Interviewer: A phenylalanine on one of the target's strands lies right where the binder's helices come together. The target is a Por secretion system C-terminal sorting domain-containing protein from Lutibacter, or possibly one domain of it.

Its sequence is: MKNLIKKSVLGLLLVTATLANANVNFENIRIFTGNTKSLNLELKNNDGGLEIFIKDIYGVELYKEEFNGTKFSKKFDLNLLPDGNYVVEIEGQTKINLLPFKVTGSKVEVLEMKKEIIYKPIIRIENDLVFVSKFSLNKEQLKIAFYDANDNILLEEKLSNDIMQGKIINISQLSKGEYRLVAKDSNRRYVHQIVK

The starting 85-residue minibinder is: SREDYLRELRRAIKTPPASRSESLSRTLRRMLGNGVSPDEVYEMFIRVIREMLRNPDDDYEDLNDDNRRRRRRRRDFDDDDDFDD

The predicted pose of the binder on its target:
């Protein structure tokens, strides 16, 4: 049975000091709980415009905020969240930080050992060379495909399944026109448009 | 040291294409194992990649208009069906 009753008196979460002290796993991000059913997020941003989400395990966006500054600090009121597993997702220009947490009754627990960083693929074009690379901490393979304007495939390849994955594509002999490089892993898809 | 890692990465990226990914990955794994943060590893990796782009002297995947294939099944990568190869 799920009750979405807004009771500020009942939303209090007690977090002991010993449990709250071990929350720094990423250089510029602090996430921690207090004595209420709440989550504190503090970060120093060096990754361009950020999108900050809270999602459930099905990827449903429960909260979304855009942030373009350098220092972010916010306390999230979680009183209406049912028991379950959730994730704070911080997406910048180069990487996505995943900060999972669990709600049990009035208790909020940051899952320190399950924090992740996903680095986005690098896609650059210089002198008719298309460069794609991936710094893949979990070694998940990047799949790439290169298309012309009519969706014909010019190249389709799975990159290596190691920490470094990359490919250089020489397009100097292609006709002038619009092309696109699509890169995909199990969860995310990246598209880069190219005008020759 | 940072300079030693950069030197190793530069050497690894000039390895012939068949073994370049393994050489780079080995160096990156050693940096992580020695306690270099993932953000710092990523920054050094990007730096070396940028240097490589200025001196592109490797085998590339050369494409021309004859490489076109019309074997897509009306579905793109979003469908997650089998990805040949």

Designer: That is target Phe135. Every structure here, and every gain, loss or tie in binding, is computed rather than measured. Each mutant is built from and compared with the template, the best design so far.

Interviewer: Binder Asp62, in a loop, hydrogen-bonds to target Asn170. Is binding lower or higher after D62N?

Designer: Neither; it is predicted to be essentially the same, so the template stands. Asparagine keeps the hydrogen bond, which suggests the charge is dispensable.

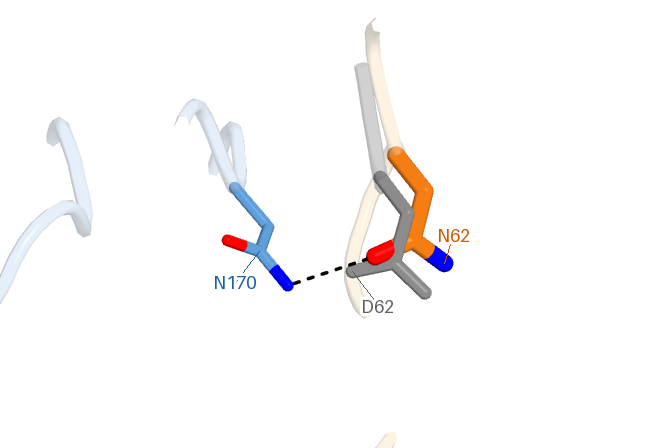
D62N beside target Asn170, with the old side chain gray, the new one orange and target residues blue. Only one of the repeated predictions is pictured each time, with dashes for its possible hydrogen bonds; the text counts only contacts that most of the models share.

Interviewer: The binder's loop residue Asp80 has no lasting contact with the target. Might D80T be expected to bind more poorly?

Designer: No; binding should be similar. Threonine finds no regular partner either.

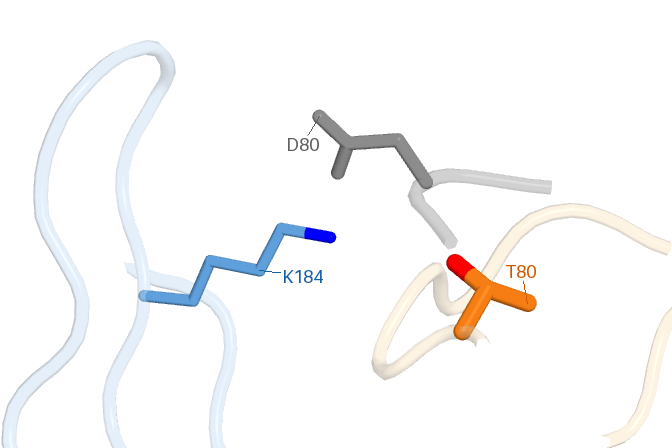
D80T in an overlay near target Lys184.

Interviewer: In the binder's loop, Glu61 forms a salt bridge with target Lys167, and Arg68 with target Asp148. What is your best estimate for E61V with R68A?

Designer: The pair weakens binding, by this estimate, and the mutant cannot be placed reliably. Losing the salt bridges is a plausible cause, but I cannot separate the two replacements.

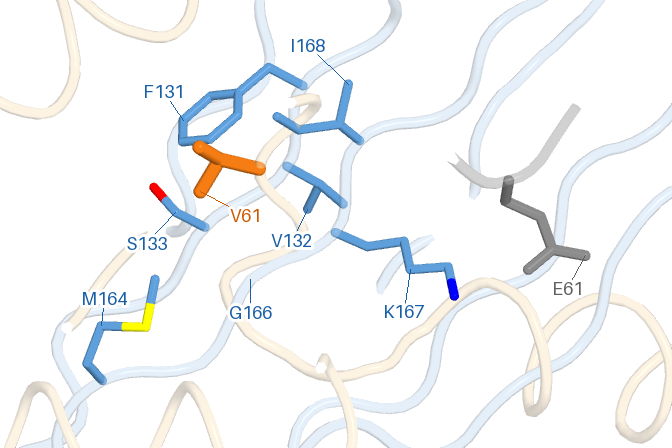
E61V overlaid on the template's pose, near target Phe131, Lys167 and Ile168.

Interviewer: Tyr42, in binder helix 3, rests against target Thr94, Tyr119 and Phe135. Is binding lower or higher after Y42T?

Designer: Lower, in the prediction, with no dependable bound arrangement. Threonine is probably too small to fill the space among those aromatic rings.

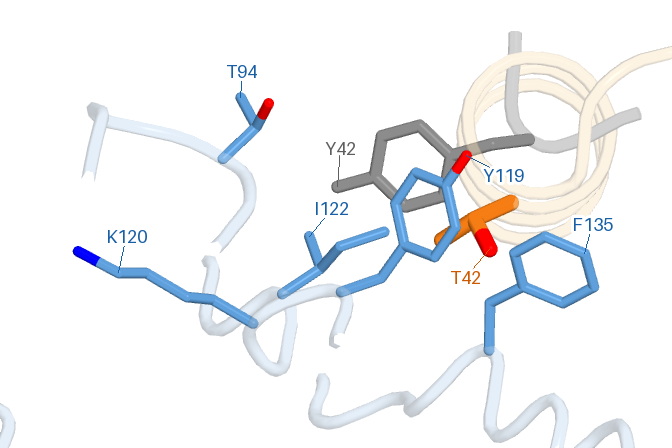
Y42T overlaid on the template's pose, near target Thr94, Tyr119 and Phe135.

Interviewer: The binder's loop tucks Leu63 against target Phe146, Ile169 and Leu174. Might L63I bind more poorly?

Designer: No; similar binding is expected, and leucine stays. The binder shifts, but isoleucine keeps those partners and adds target Ile171. This hydrophobic patch seems to accept either shape.

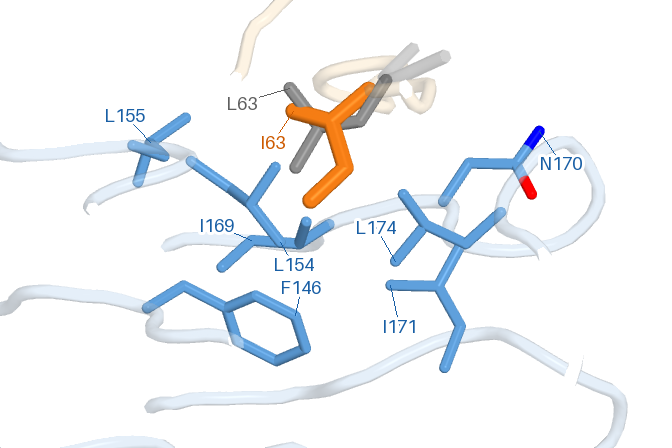
L63I among target Phe146, Ile169, Ile171 and Leu174.

Interviewer: In the same loop, Asp62 bonds to target Asn170, while Asn67 only grazes target Ile153 and Leu154. Does D62Q with N67S strengthen, weaken or preserve binding?

Designer: Strengthens it, by this estimate, and this mutant becomes the template. Gln62 hydrogen-bonds to the backbone of Asn170 and lies against target Gln173, while Ser67 settles on Leu154. Glutamine's longer reach may help, though either replacement could be responsible.

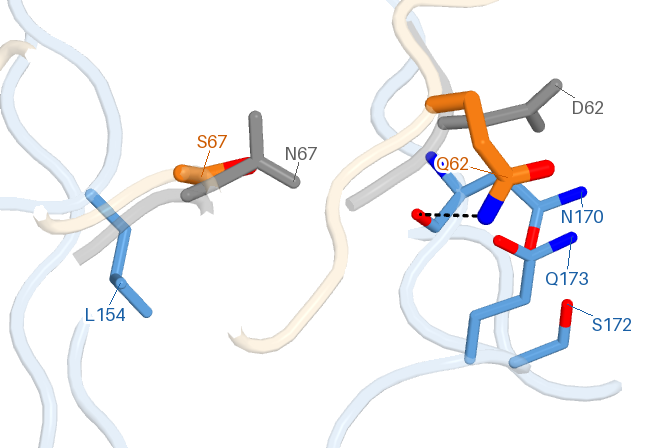
D62Q and N67S with target Leu154, Asn170 and Gln173.

Interviewer: Arg50, in binder helix 3, sits near target Arg124 in the starting design and has no stable partner in the template. Is binding lower or higher after R50D?

Designer: Higher, as computed, so R50D joins the template. Aspartate forms a salt bridge with Arg124, which probably prefers a hydrogen-bond acceptor to another positive charge.

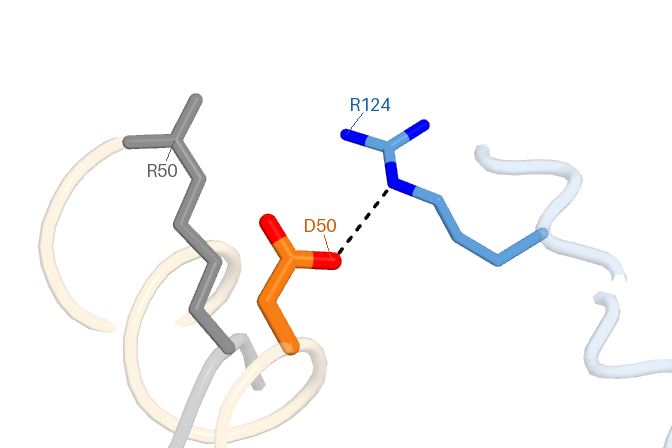
R50D beside target Arg124.

Interviewer: Asp82, in the binder's tail, makes no persistent contact. Might D82P bind more poorly?

Designer: No; the estimate is about level, and the template is unchanged. Proline also stays unengaged, so its rigidity seems to matter little here.

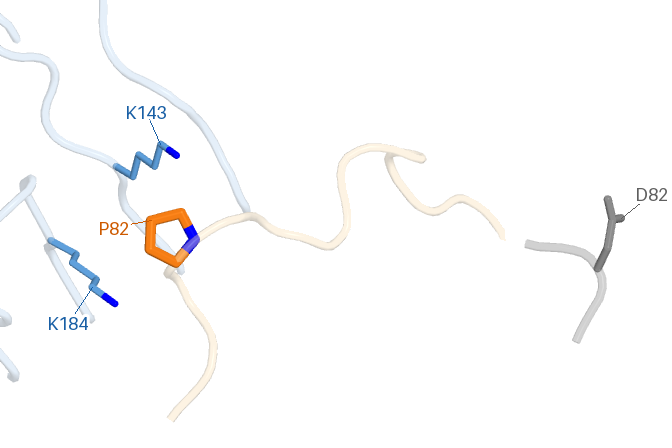
D82P in an overlay near target Lys143 and Lys184.

Interviewer: Leu28, in binder helix 2, nestles against target Phe135, Ile163 and Met164. Your best estimate for L28N?

Designer: It weakens binding greatly, by this estimate, leaving no trustworthy placement. A short polar amide probably suits those hydrophobic neighbours poorly.

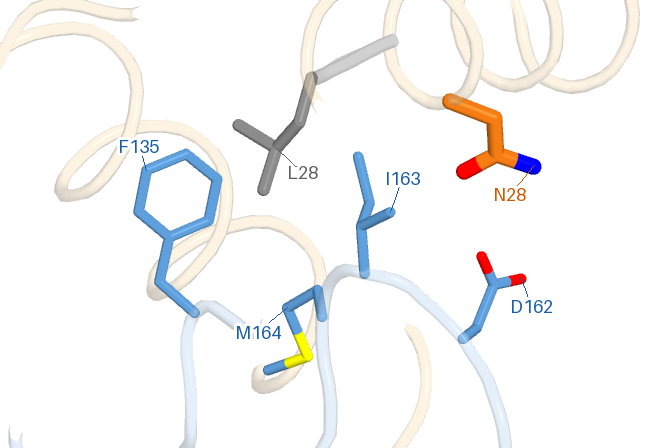
L28N overlaid on the template's pose, near target Phe135, Ile163 and Met164.

Interviewer: The binder's loop residue Arg71 just brushes target Asp151, Asn152 and Ile153. Is binding lower or higher after R71K?

Designer: Neither; predicted binding is much the same, so arginine remains. Lysine leans on Ile153, and either long, positive side chain appears to serve.

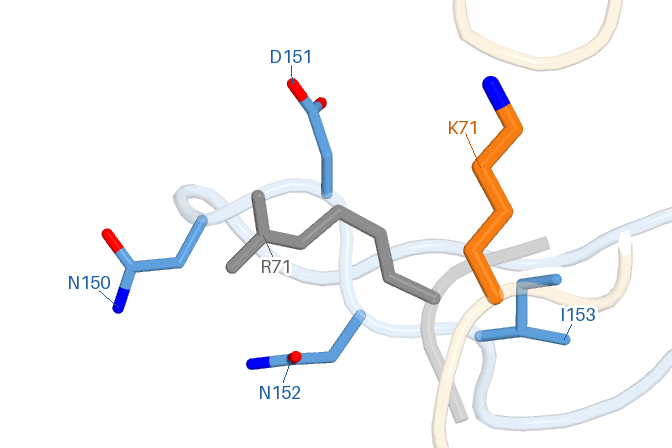
R71K beside target Asp151, Asn152 and Ile153.

Interviewer: Back to binder Leu28, against target Phe135, Ile163 and Met164. Might L28Q bind more poorly?

Designer: Yes, far poorer binding is expected, and the bound arrangement is again uncertain. Glutamine is longer than asparagine, so their shared polarity looks like the problem: burying an amide costs it hydrogen bonds to water.

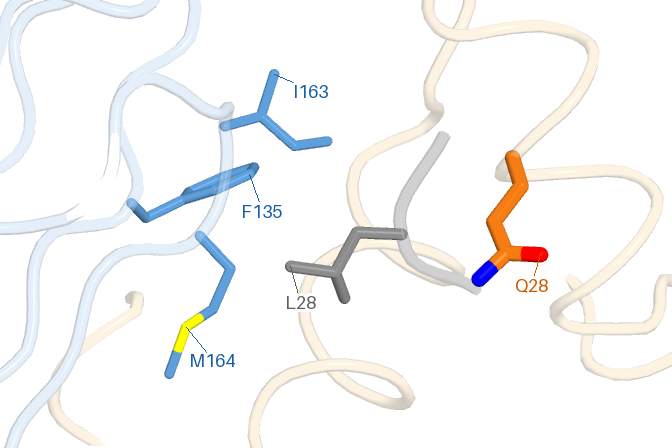
L28Q overlaid on the template's pose, near target Phe135, Ile163 and Met164.

Interviewer: Tyr60, in the binder's loop, covers target Leu129 and Ile168. Does Y60I strengthen, weaken or preserve binding?

Designer: Weakens it, by this estimate. Isoleucine keeps both partners and adds target Ile169 and Asn170, while binder Leu53 loses a backbone hydrogen bond to target Asn127. These contacts don't clearly explain the drop.

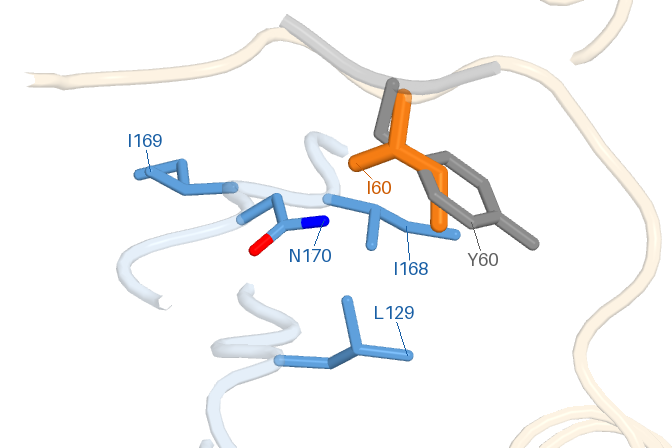
Y60I with target Leu129, Ile168, Ile169 and Asn170.

Interviewer: Binder Ser37, in the loop just before helix 3, has no consistent target contact. Is binding lower or higher after S37L?

Designer: Much lower, in the prediction, with no reliable placement. Contacts don't account for it. Serine often caps the start of a helix, so leucine may disturb the binder's own fold.

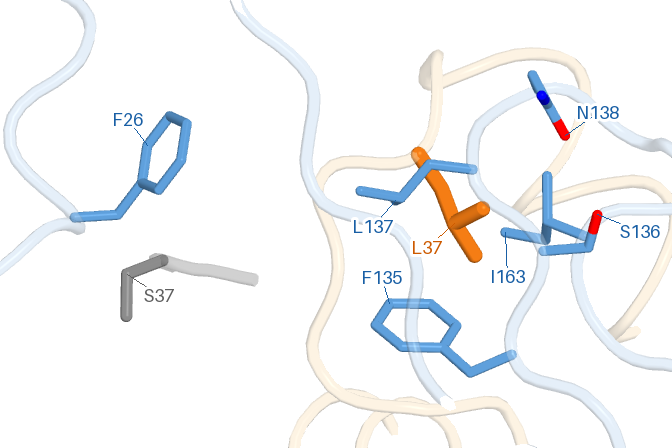
S37L overlaid on the template's pose, near target Phe135, Leu137 and Ile163.

Interviewer: Val41, in binder helix 3, touches target Phe135, and the loop's Arg69 pairs backbone to backbone with target Ile153. Might V41F with R69I bind more poorly?

Designer: Yes, poorer binding is expected. Ile69 keeps the backbone bond, but Phe41 meets target Met164 instead. Binder Tyr42 loses Phe135, and binder Pro38 its hydrogen bond to target Tyr119. Crowding by the new ring is plausible, though neither replacement appears alone.

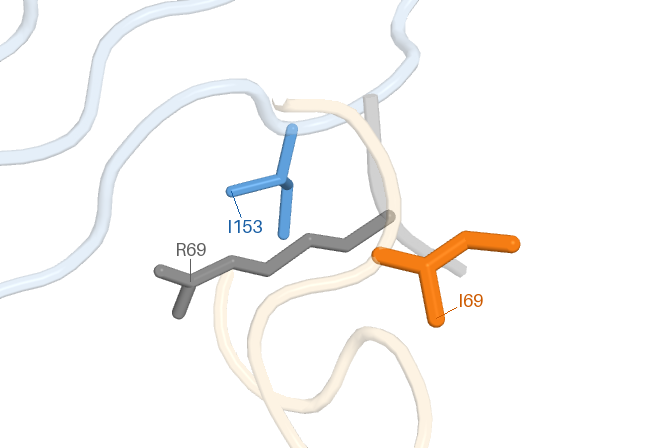
R69I beside target Ile153.

Interviewer: Asp39, in binder helix 3, makes a salt bridge with target Lys95 and hydrogen-bonds to Tyr119, while binder Val41 touches target Phe135. Your best estimate for D39S with V41E?

Designer: Together they weaken predicted binding sharply, and no convincing complex emerges. The cause could be the lost salt bridge, a charge pressed against Phe135, or both.

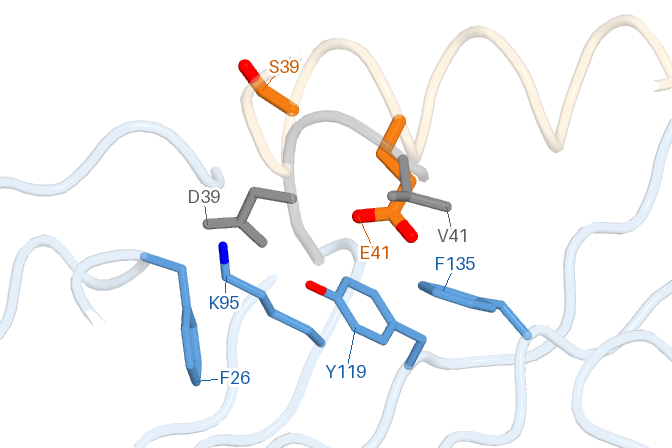
D39S and V41E overlaid on the template's pose, near target Lys95, Tyr119 and Phe135.

Interviewer: Take binder Asp39 alone, with those bonds to target Lys95 and Tyr119. Is binding lower or higher after D39K?

Designer: Far lower, as modelled. Lysine loses both partners and lies against target Asn25 instead, probably because Lys95 repels it.

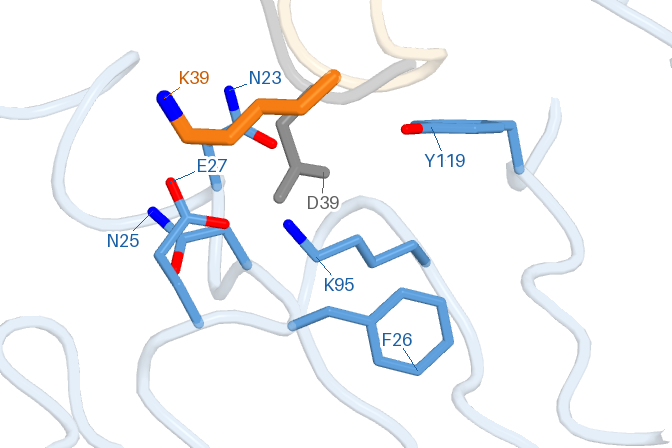
D39K with target Asn25, Lys95 and Tyr119.

Interviewer: The template's Asp50 holds its salt bridge with target Arg124. Might D50N bind more poorly?

Designer: No; binding should be similar, and aspartate is retained. Asparagine hydrogen-bonds to Arg124, suggesting that a neutral polar partner is enough.

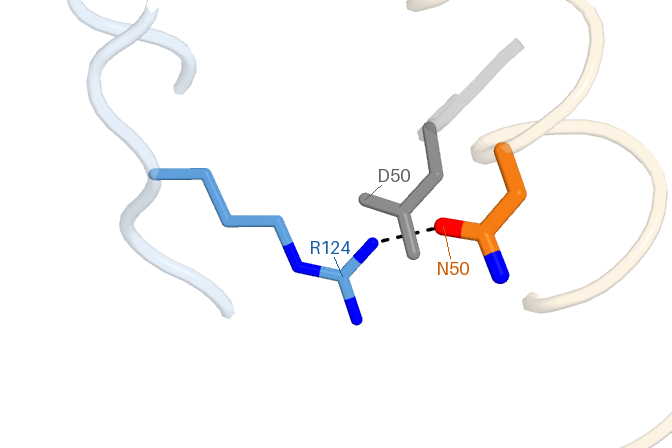
D50N beside target Arg124.

Interviewer: Ile46, in binder helix 3, sits against target Ile122. Does I46L strengthen, weaken or preserve binding?

Designer: Strengthens it, by this estimate, and I46L enters the template. Leucine still touches Ile122. Binder Leu32 gains target Leu137, and binder Phe45 gains target Lys134 and Phe135, while binder Leu28 and Met52 lose some contacts. Moving the side chain's branch may seat the helix better, but the contacts don't settle it.

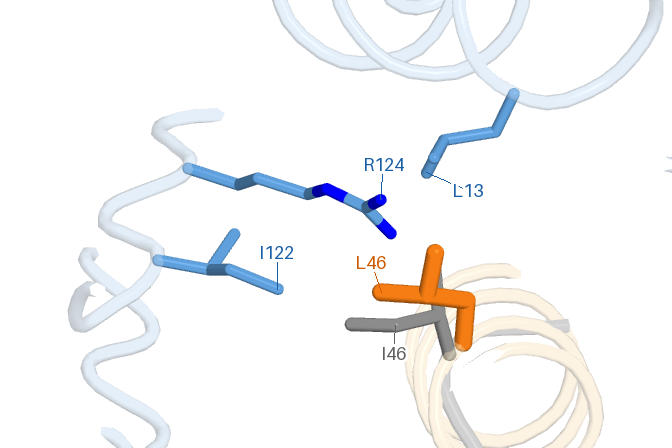
I46L in an overlay near target Leu13, Ile122 and Arg124.

Interviewer: Which design comes out best overall?

Designer: The one carrying I46L, R50D, D62Q and N67S. It is predicted to bind far better than the start, with a confidently modelled interface.

Its sequence is: SREDYLRELRRAIKTPPASRSESLSRTLRRMLGNGVSPDEVYEMFLRVIDEMLRNPDDDYEQLNDDSRRRRRRRRDFDDDDDFDD

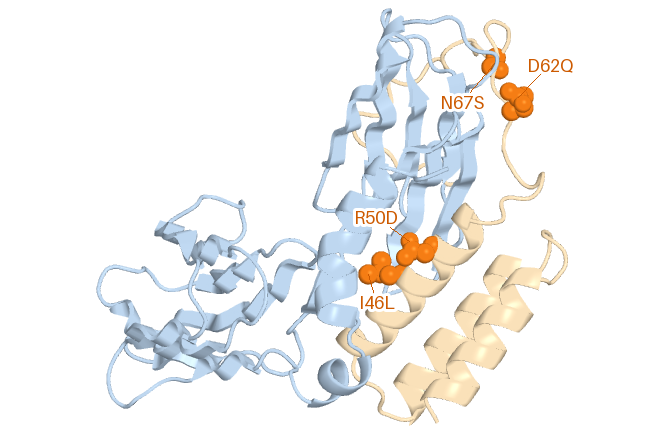
The final complex, with the target pale blue, the binder pale orange and side chains that differ from the start as orange spheres.

Interviewer: So what does this target want from a binder?

Designer: The predictions favor hydrophobic side chains over the target surface around Phe135, Ile122 and Ile163: leucine at binder positions 28 and 46, and a large ring like tyrosine at 42. Binder Val41 and Phe45 share that surface, though neither is tested alone. Nearby positive charges call for complementary partners, with aspartate at 39 for target Lys95, and aspartate or asparagine at 50 for target Arg124.

Along the binder's loop, they favor tyrosine over isoleucine at 60, either leucine or isoleucine at 63, Gln62 together with Ser67, and keeping the salt-bridging pair Glu61 and Arg68. Positions 71, 80 and 82 tolerate the replacements tried. The predictions argue most strongly against amides at 28, leucine at 37, lysine at 39, and serine at 39 combined with glutamate at 41.